Q: The target is an addiction module protein from Cellvibrionales: MELSLIQIALLIELTDKEIKQLKQVIDNPSSADDEVDDCGELSTQYIALESALAALYKSKWSKDCGQPSYEELAKKYTR

The starting design is a 91-residue minibinder: SLRREVIRLMVEAQEKVNELKQRTQDMKARGEPEEIVEEEFQHWMELNQQFQKIKEKLRELKEKEGELSEEEVEEIEEEIKEELEELLKKL

This is the structural model for those sequences.
């Protein structure tokens, strides 16, 4: 079974959202130390996942497919 | 806290290592000379291996910190921080 470009783009969006939420916990002075540790670990895992999804999207994308390039998608994911 | 600073640096380092990998893949896709692309991939491999070693040090600290004094934990955290800062300079 193979993921479509649209499905990969959705996963990238969800991954970016999760990374932003995890960073908010890490940057919040009120967060407990063990919570920051857990969020840090998850953040590195999701960042690696986002990189893999980006590579997959680029490998399947072509200029005639009707979907935005990865670079156009990535403009939404400023952190 | 020192732990929070280490965690922020870990997240930043992961982002930079991935950006380096993506840059190398983009260079290949653009048709840049194979020798140049290979040099960039080797640079990424070297820095990623260094980063993985640092991640392992933090994982080991988390496993053993209940057996360590607060001072021992802080010494290891400072060591990890220094290694991350050195890595980030190369990235």
């Amino acid at each position: 079974m193979e993921l479509s470009l649209i499905q990969i783009a959705l996963l990238i969006e969800l991954t970016d959202k999760e990374i932003k939420q995890l960073k908010q916990v890490i940057d919040n002075p009120s967060s407990a130390d063990d919570e920051v540790d857990d969020c840090g670990e998850l953040s590195t895992q999701y960042i690696a996942l986002e990189s893999a999804l980006a590579a997959l999207y680029k490998s399947k994308w072509s200029k005639d497919c009707g979907q935005p390039s990865y670079e156009e998608l990535a403009k939404k994911y400023t952190r | 806290s020192l732990r929070r600073e280490v965690i922020r640096l870990m997240v930043e380092a992961q982002e930079k290592v991935n950006e380096l990998k993506q840059r190398t893949q983009d260079m290949k896709a653009r048709g840049e000379p194979e020798e140049i692309v290979e040099e960039e991939f080797q640079h990424w491999m070297e820095l990623n291996q260094q980063f993985q070693k640092i991640k392992e040090k933090l994982r080991e600290l988390k496993e053993k910190e209940g057996e360590l004094s607060e001072e021992e934990v802080e010494e290891i955290e400072e060591e990890i921080k220094e290694e991350l800062e050195e890595l980030l300079k190369k990235l």

How does it sit?

A: All structures and effects here are computed predictions, untested by experiment. The binder's first helix makes most of the contacts. Its R3, R8, E15 and D26 form salt bridges with target D37, D27, K23 and K58 respectively, and E15 also pairs with target R79. Binder R4 hydrogen-bonds to the backbone of target I26, N28 and S31, while I7 rests on target I26 and V36. From the second helix, K62 reaches target D37.

Q: Taking the best design so far as the parent, what about a mutant with R to Q at position 4 and L to F at 58?

A: Affinity is expected to stay about the same, so neither edit is kept. Binder Q4 preserves the backbone bonds to target I26 and N28, though not S31, so glutamine may do much of arginine's job. Binder F58 only grazes target D37.

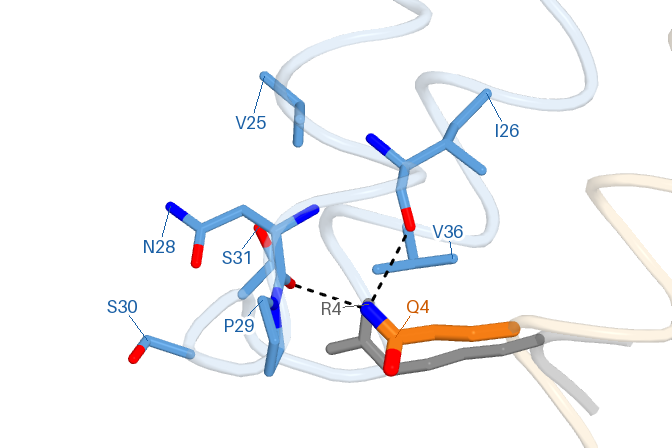
R to Q at position 4 near target I26, N28 and S31, with the old side chain gray, the new one orange and target residues blue. In every panel, a dashed line is a polar contact in that particular model; only those that persist from model to model count as bonds in the text.

Q: And I to Y at position 7 with E to D at 15?

A: That pair is expected to reduce affinity. Binder Y7 hydrogen-bonds to target D37 but gives up the nonpolar contact with I26. The shorter D15 still pairs with target K23 but loses R79. Either loss could outweigh the new bonds.

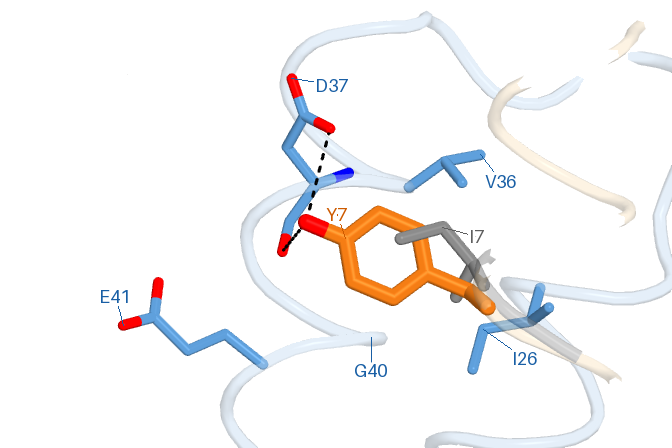
I to Y at position 7, beside target I26, V36, D37 and G40.

Q: What about R to P at position 3 and E to R at 15?

A: Expected affinity falls. Binder P3 loses the salt bridge to target D37, and R15 loses those to K23 and R79. A positive side chain probably sits poorly beside those positive residues, though proline could also be responsible.

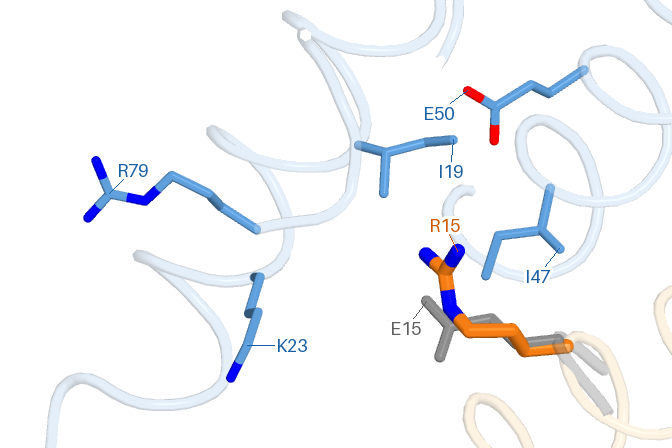
E to R at position 15, near target K23, I47 and R79.

Q: How do V to L at position 11 and D to S at 26 fare?

A: They are expected to reduce affinity. Binder L11 settles against target K23, G40, S43 and I47, which valine only brushed. But S26 loses the salt bridge to target K58, which may matter more than the added packing.

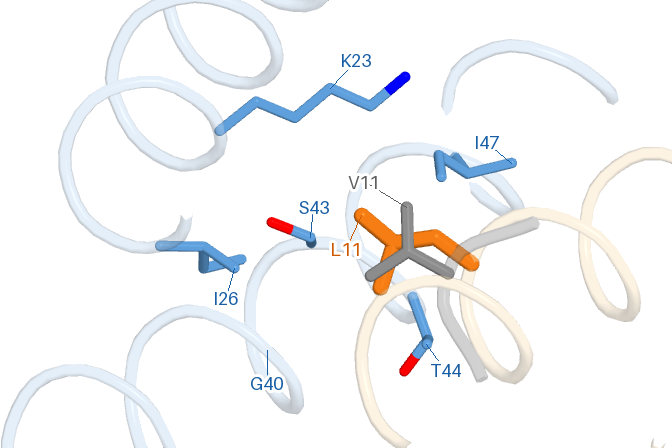
V to L at position 11, among target K23, G40, S43 and I47.

Q: Suppose E to I at position 15 comes with N to I at 18.

A: A reduction in affinity is expected. Both isoleucines lie against target I47, but binder position 15 loses its salt bridges and position 18 its backbone hydrogen bond. Here, nonpolar contact apparently fails to repay those losses.

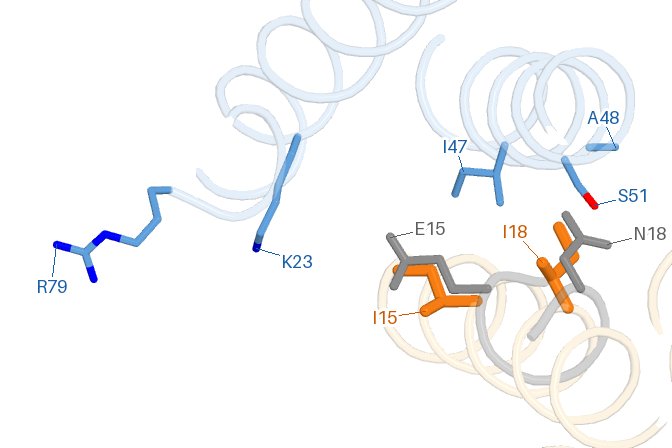
E to I at position 15 and N to I at 18, near target K23, I47 and S51.

Q: What of L to F at position 58 with K to R at 62?

A: This mutant is expected to enhance affinity and becomes the parent. Binder F58 lies against target E41, where leucine had no lasting contact. Binder K62 merely rested on target D37, whereas R62 forms salt bridges with D37, D38 and E41. Arginine's broad charged tip plausibly suits this acidic cluster, although the edits' shares are not separated.

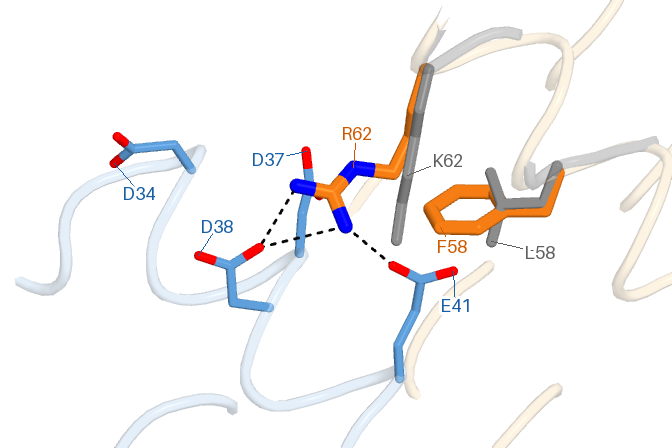
L to F at position 58 and K to R at 62, facing target D37, D38 and E41.

Q: And R to E at position 4 with F to D at 58?

A: These are expected to reduce affinity greatly, and no reliable binding arrangement emerges. In the parent, binder R4 pairs with target D33 and F58 touches target E41. Both edits put negative charge by acidic residues, so repulsion is a likely cause.

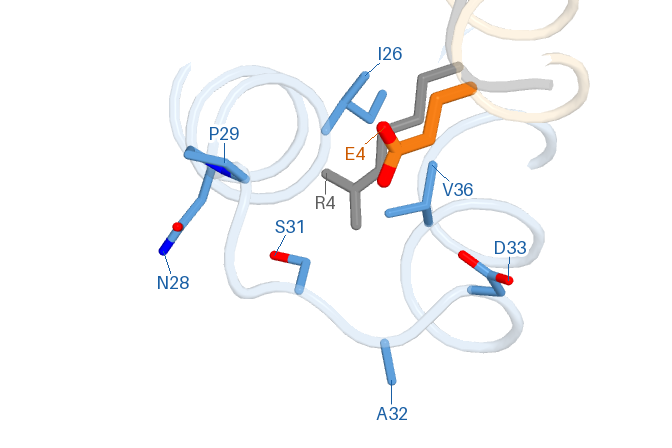
R to E at position 4, near target N28, S31, D33 and V36.

Q: How about R to Y at position 4 and V to K at 11?

A: Expected affinity drops sharply, and the binder sits differently. Its Y4 has no lasting target contact, while K11 just skims target T44 and A48. Losing arginine's hold on the target loop, or putting a charge at valine's closely surrounded site, could each unseat the helix.

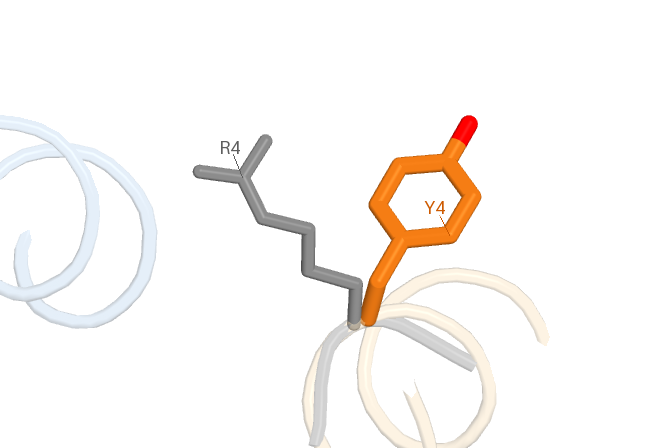
R to Y at position 4, with parent and mutant overlaid.

Q: What happens with R to S at position 4 and I to V at 7?

A: The mutant is expected to reduce affinity. Binder S4 seems too short to bond with the backbone of target N28 and S31, and the D33 salt bridge goes too. Binder V7 keeps target I26 and V36 but loses D37.

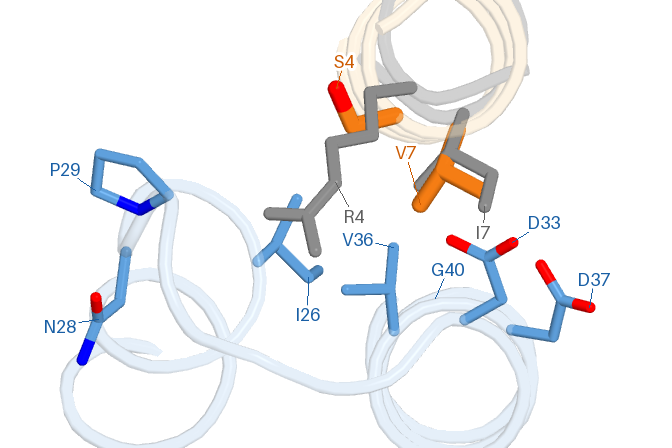
R to S at position 4 and I to V at 7, near target I26, N28, V36 and D37.

Q: And F to Y at position 58 with R to L at 59?

A: Lower affinity is expected. Binder Y58 hydrogen-bonds to target D37 instead of resting on E41, and L59 drops arginine's faint contact with E41. Binder R62 also loses its E41 salt bridge, so a looser hold on that glutamate may be the cost.

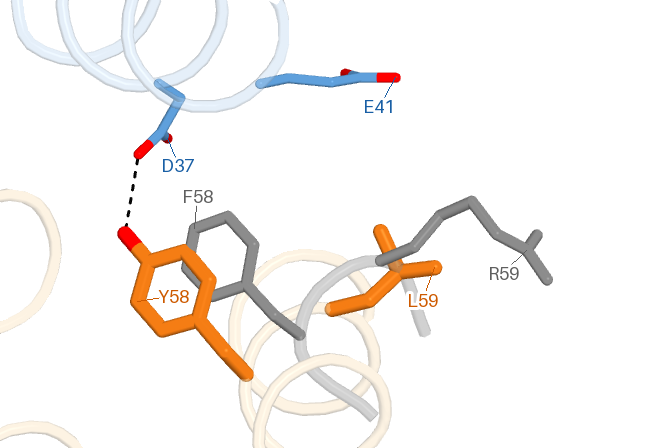
F to Y at position 58 and R to L at 59, by target D37 and E41.

Q: What about R to E at position 3 and R to S at 4?

A: Together they are expected to reduce affinity. The binder shifts, with E3 bonding to target S51 rather than D37, and S4 making no lasting contact. The arginines probably helped align the helix with the target's acidic stretch.

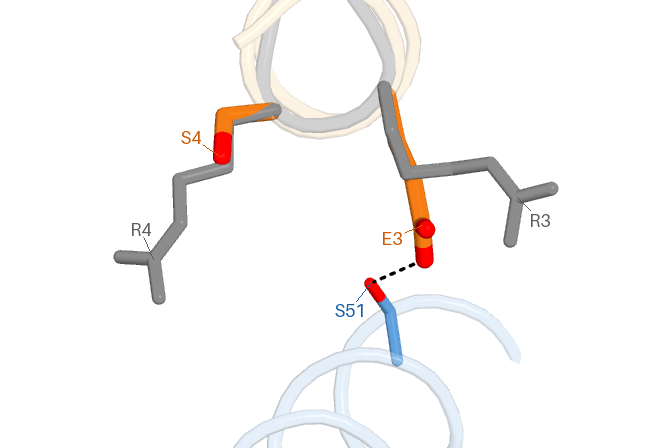
R to E at position 3 and R to S at 4, with the designs overlaid and target S51 drawn.

Q: How does R to Y at position 4 do alongside R to G at 62?

A: It is expected to reduce affinity severely, with no dependable placement of the binder. The edits remove the arginine holding the target loop and the one pairing with target D37, D38 and E41. Glycine may also destabilize the binder's second helix.

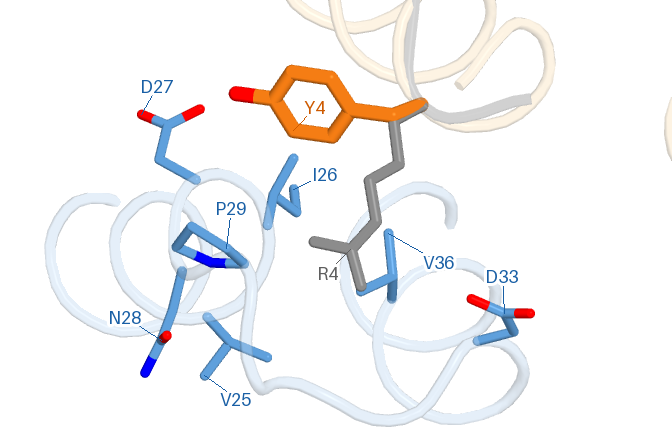
R to Y at position 4, overlaid on the parent near target N28, D33 and V36.

Q: And N to S at position 18 with Q to M at 22?

A: This pair is expected to enhance affinity greatly, making it the new parent. Binder M22 nestles against target A54 and Y70, whereas glutamine only grazed target K58. Binder S18 gives up the backbone bond to target I47 and touches lightly. Methionine suits a nonpolar patch, and the smaller serine may let the helix settle, since binder V11 now packs against target S43.

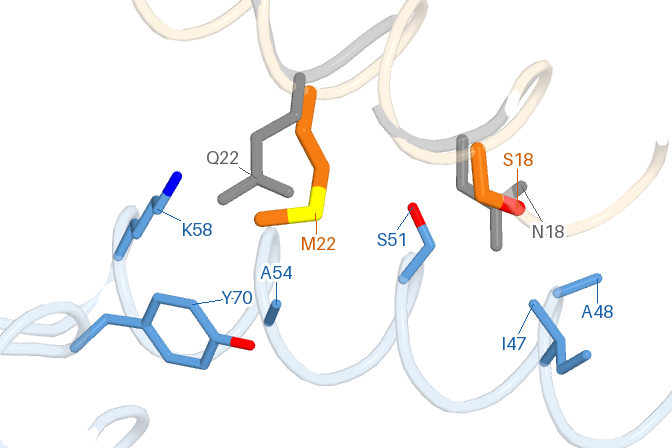
N to S at position 18 and Q to M at 22, near target I47, S51, A54 and Y70.

Q: What about R to M at position 8 and R to K at 62?

A: Affinity is expected to decline. Uncharged binder M8 loses the salt bridge to target D27. Binder K62 pairs with target E41 but not D37 or D38, and F58 slips off E41. Either edit could be responsible.

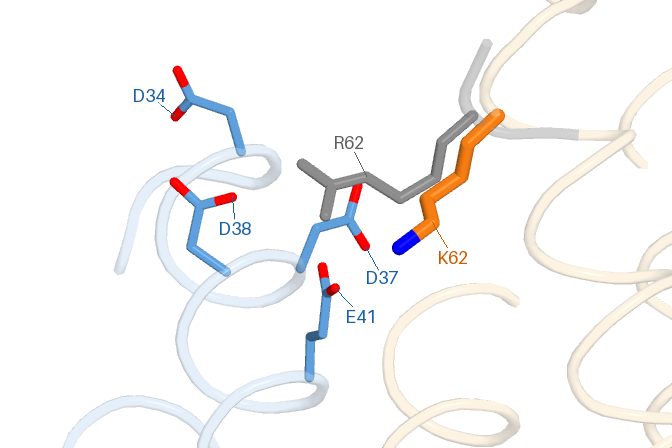
R to K at position 62, facing target D37, D38 and E41.

Q: And M to I at position 10 with F to L at 58?

A: Little change in affinity is expected, and the parent stays. Binder I10 brushes target T44 as methionine did. Binder L58 loses target E41, and R62 loses its bridges to D38 and E41. The contacts do not explain why this costs so little, but phenylalanine appears dispensable.

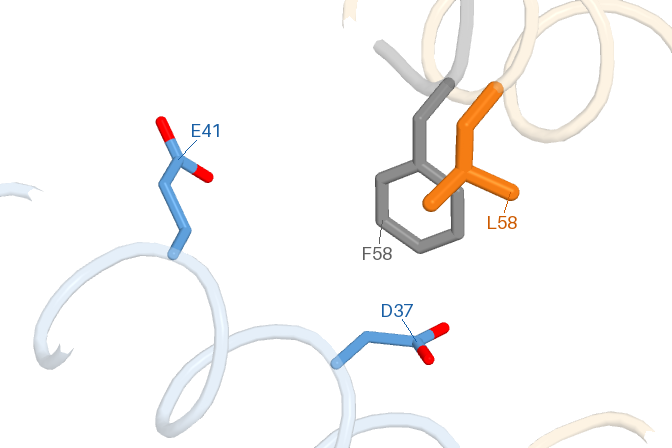
F to L at position 58, near target D37 and E41.

Q: What of M to Q at position 22 and M to R at 45?

A: Expected affinity holds about level, so neither is carried forward. Binder Q22 trades packing on target A54 and Y70 for a hydrogen bond to S51, and position 45 stays out of lasting contact. This suggests that S18 contributed much of the earlier gain, though R45 clouds the comparison.

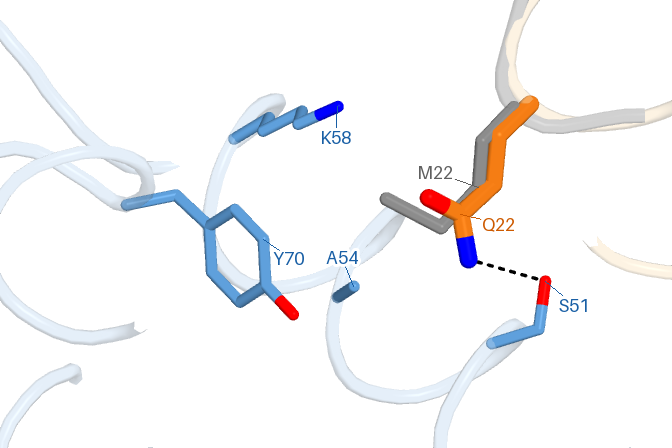
M to Q at position 22, near target S51, A54 and Y70.

Q: How about E to F at position 15 and F to H at 58?

A: These are expected to leave affinity roughly unchanged, and the parent stands. Binder F15 loses the salt bridge to target K23 but lies against I47 and R79, so the ring may compensate. Binder H58 leaves target E41 and skims D37.

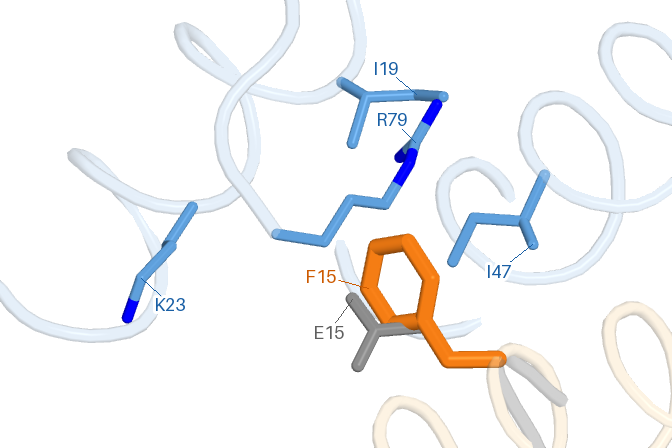
E to F at position 15, beside target K23, I47 and R79.

Q: And D to A at position 26 with R to M at 59?

A: This mutant is expected to reduce affinity. Binder A26 cannot pair with target K58, while M59 takes over from binder F58 against target E41. Both mutants lacking D26 fare worse, which points to its salt bridge, though each carries another edit.

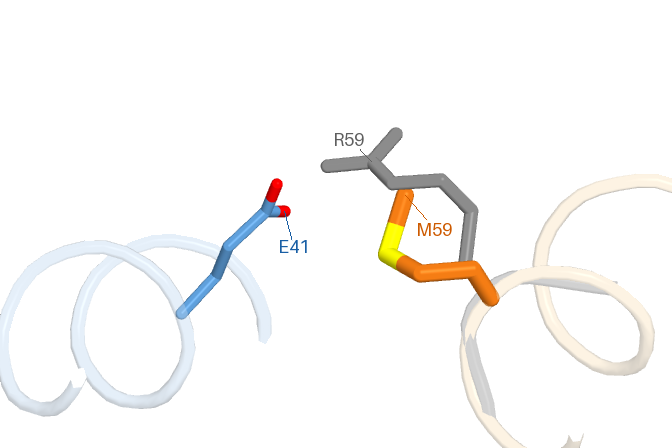
R to M at position 59, next to target E41.

Q: What about R to K at position 4 and Q to R at 14?

A: A large reduction in affinity is expected, and the binder finds no trustworthy fit. Its K4 keeps the charge but may not reproduce arginine's backbone bonds to target N28 and S31. Its R14 may crowd target T44 and I47, where glutamine rested.

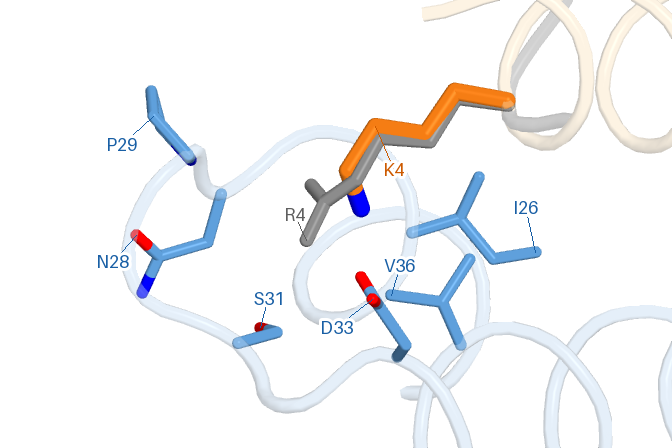
R to K at position 4, overlaid on the parent near target N28, S31 and V36.

Q: Which design is best overall?

A: It carries N to S at position 18, Q to M at 22, L to F at 58 and K to R at 62. Its interface is confidently predicted, and its expected affinity is far above the start's.

Its sequence is: SLRREVIRLMVEAQEKVSELKMRTQDMKARGEPEEIVEEEFQHWMELNQQFQKIKEKFRELREKEGELSEEEVEEIEEEIKEELEELLKKL

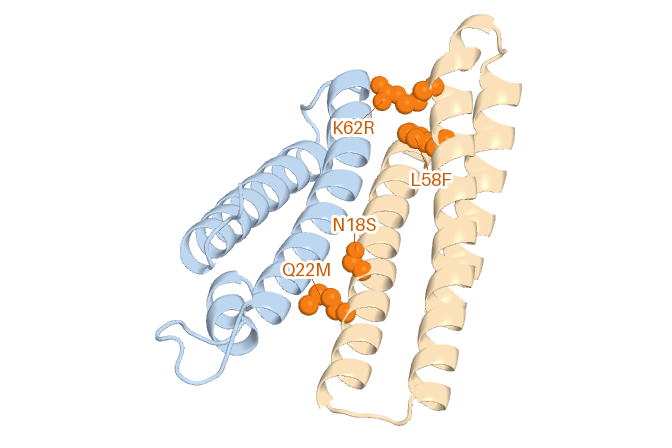
The whole final complex, with the target pale blue, the binder pale orange and side chains that differ from the start as orange spheres.

Q: What does this target want from a binder?

A: With the caution that edits came in pairs, the predictions favor arginines at binder positions 3, 8 and 62, facing target D27 and the D37, D38 and E41 cluster, and aspartate at 26 opposite target K58. Position 4 needs a long hydrogen-bond donor for the loop at target N28: arginine serves, and glutamine may too.

Along the binder's first helix, they favor nonpolar I7 and V11, uncharged Q14, and a small serine at 18 near target I47 and S51. Position 15 accepts glutamate and apparently phenylalanine. Binder M22 and F58 add packing but seem replaceable.

The predictions argue against acids facing the target's acidic stretch, short side chains or tyrosine at binder position 4, and added positive charge at 11, 14 or 15.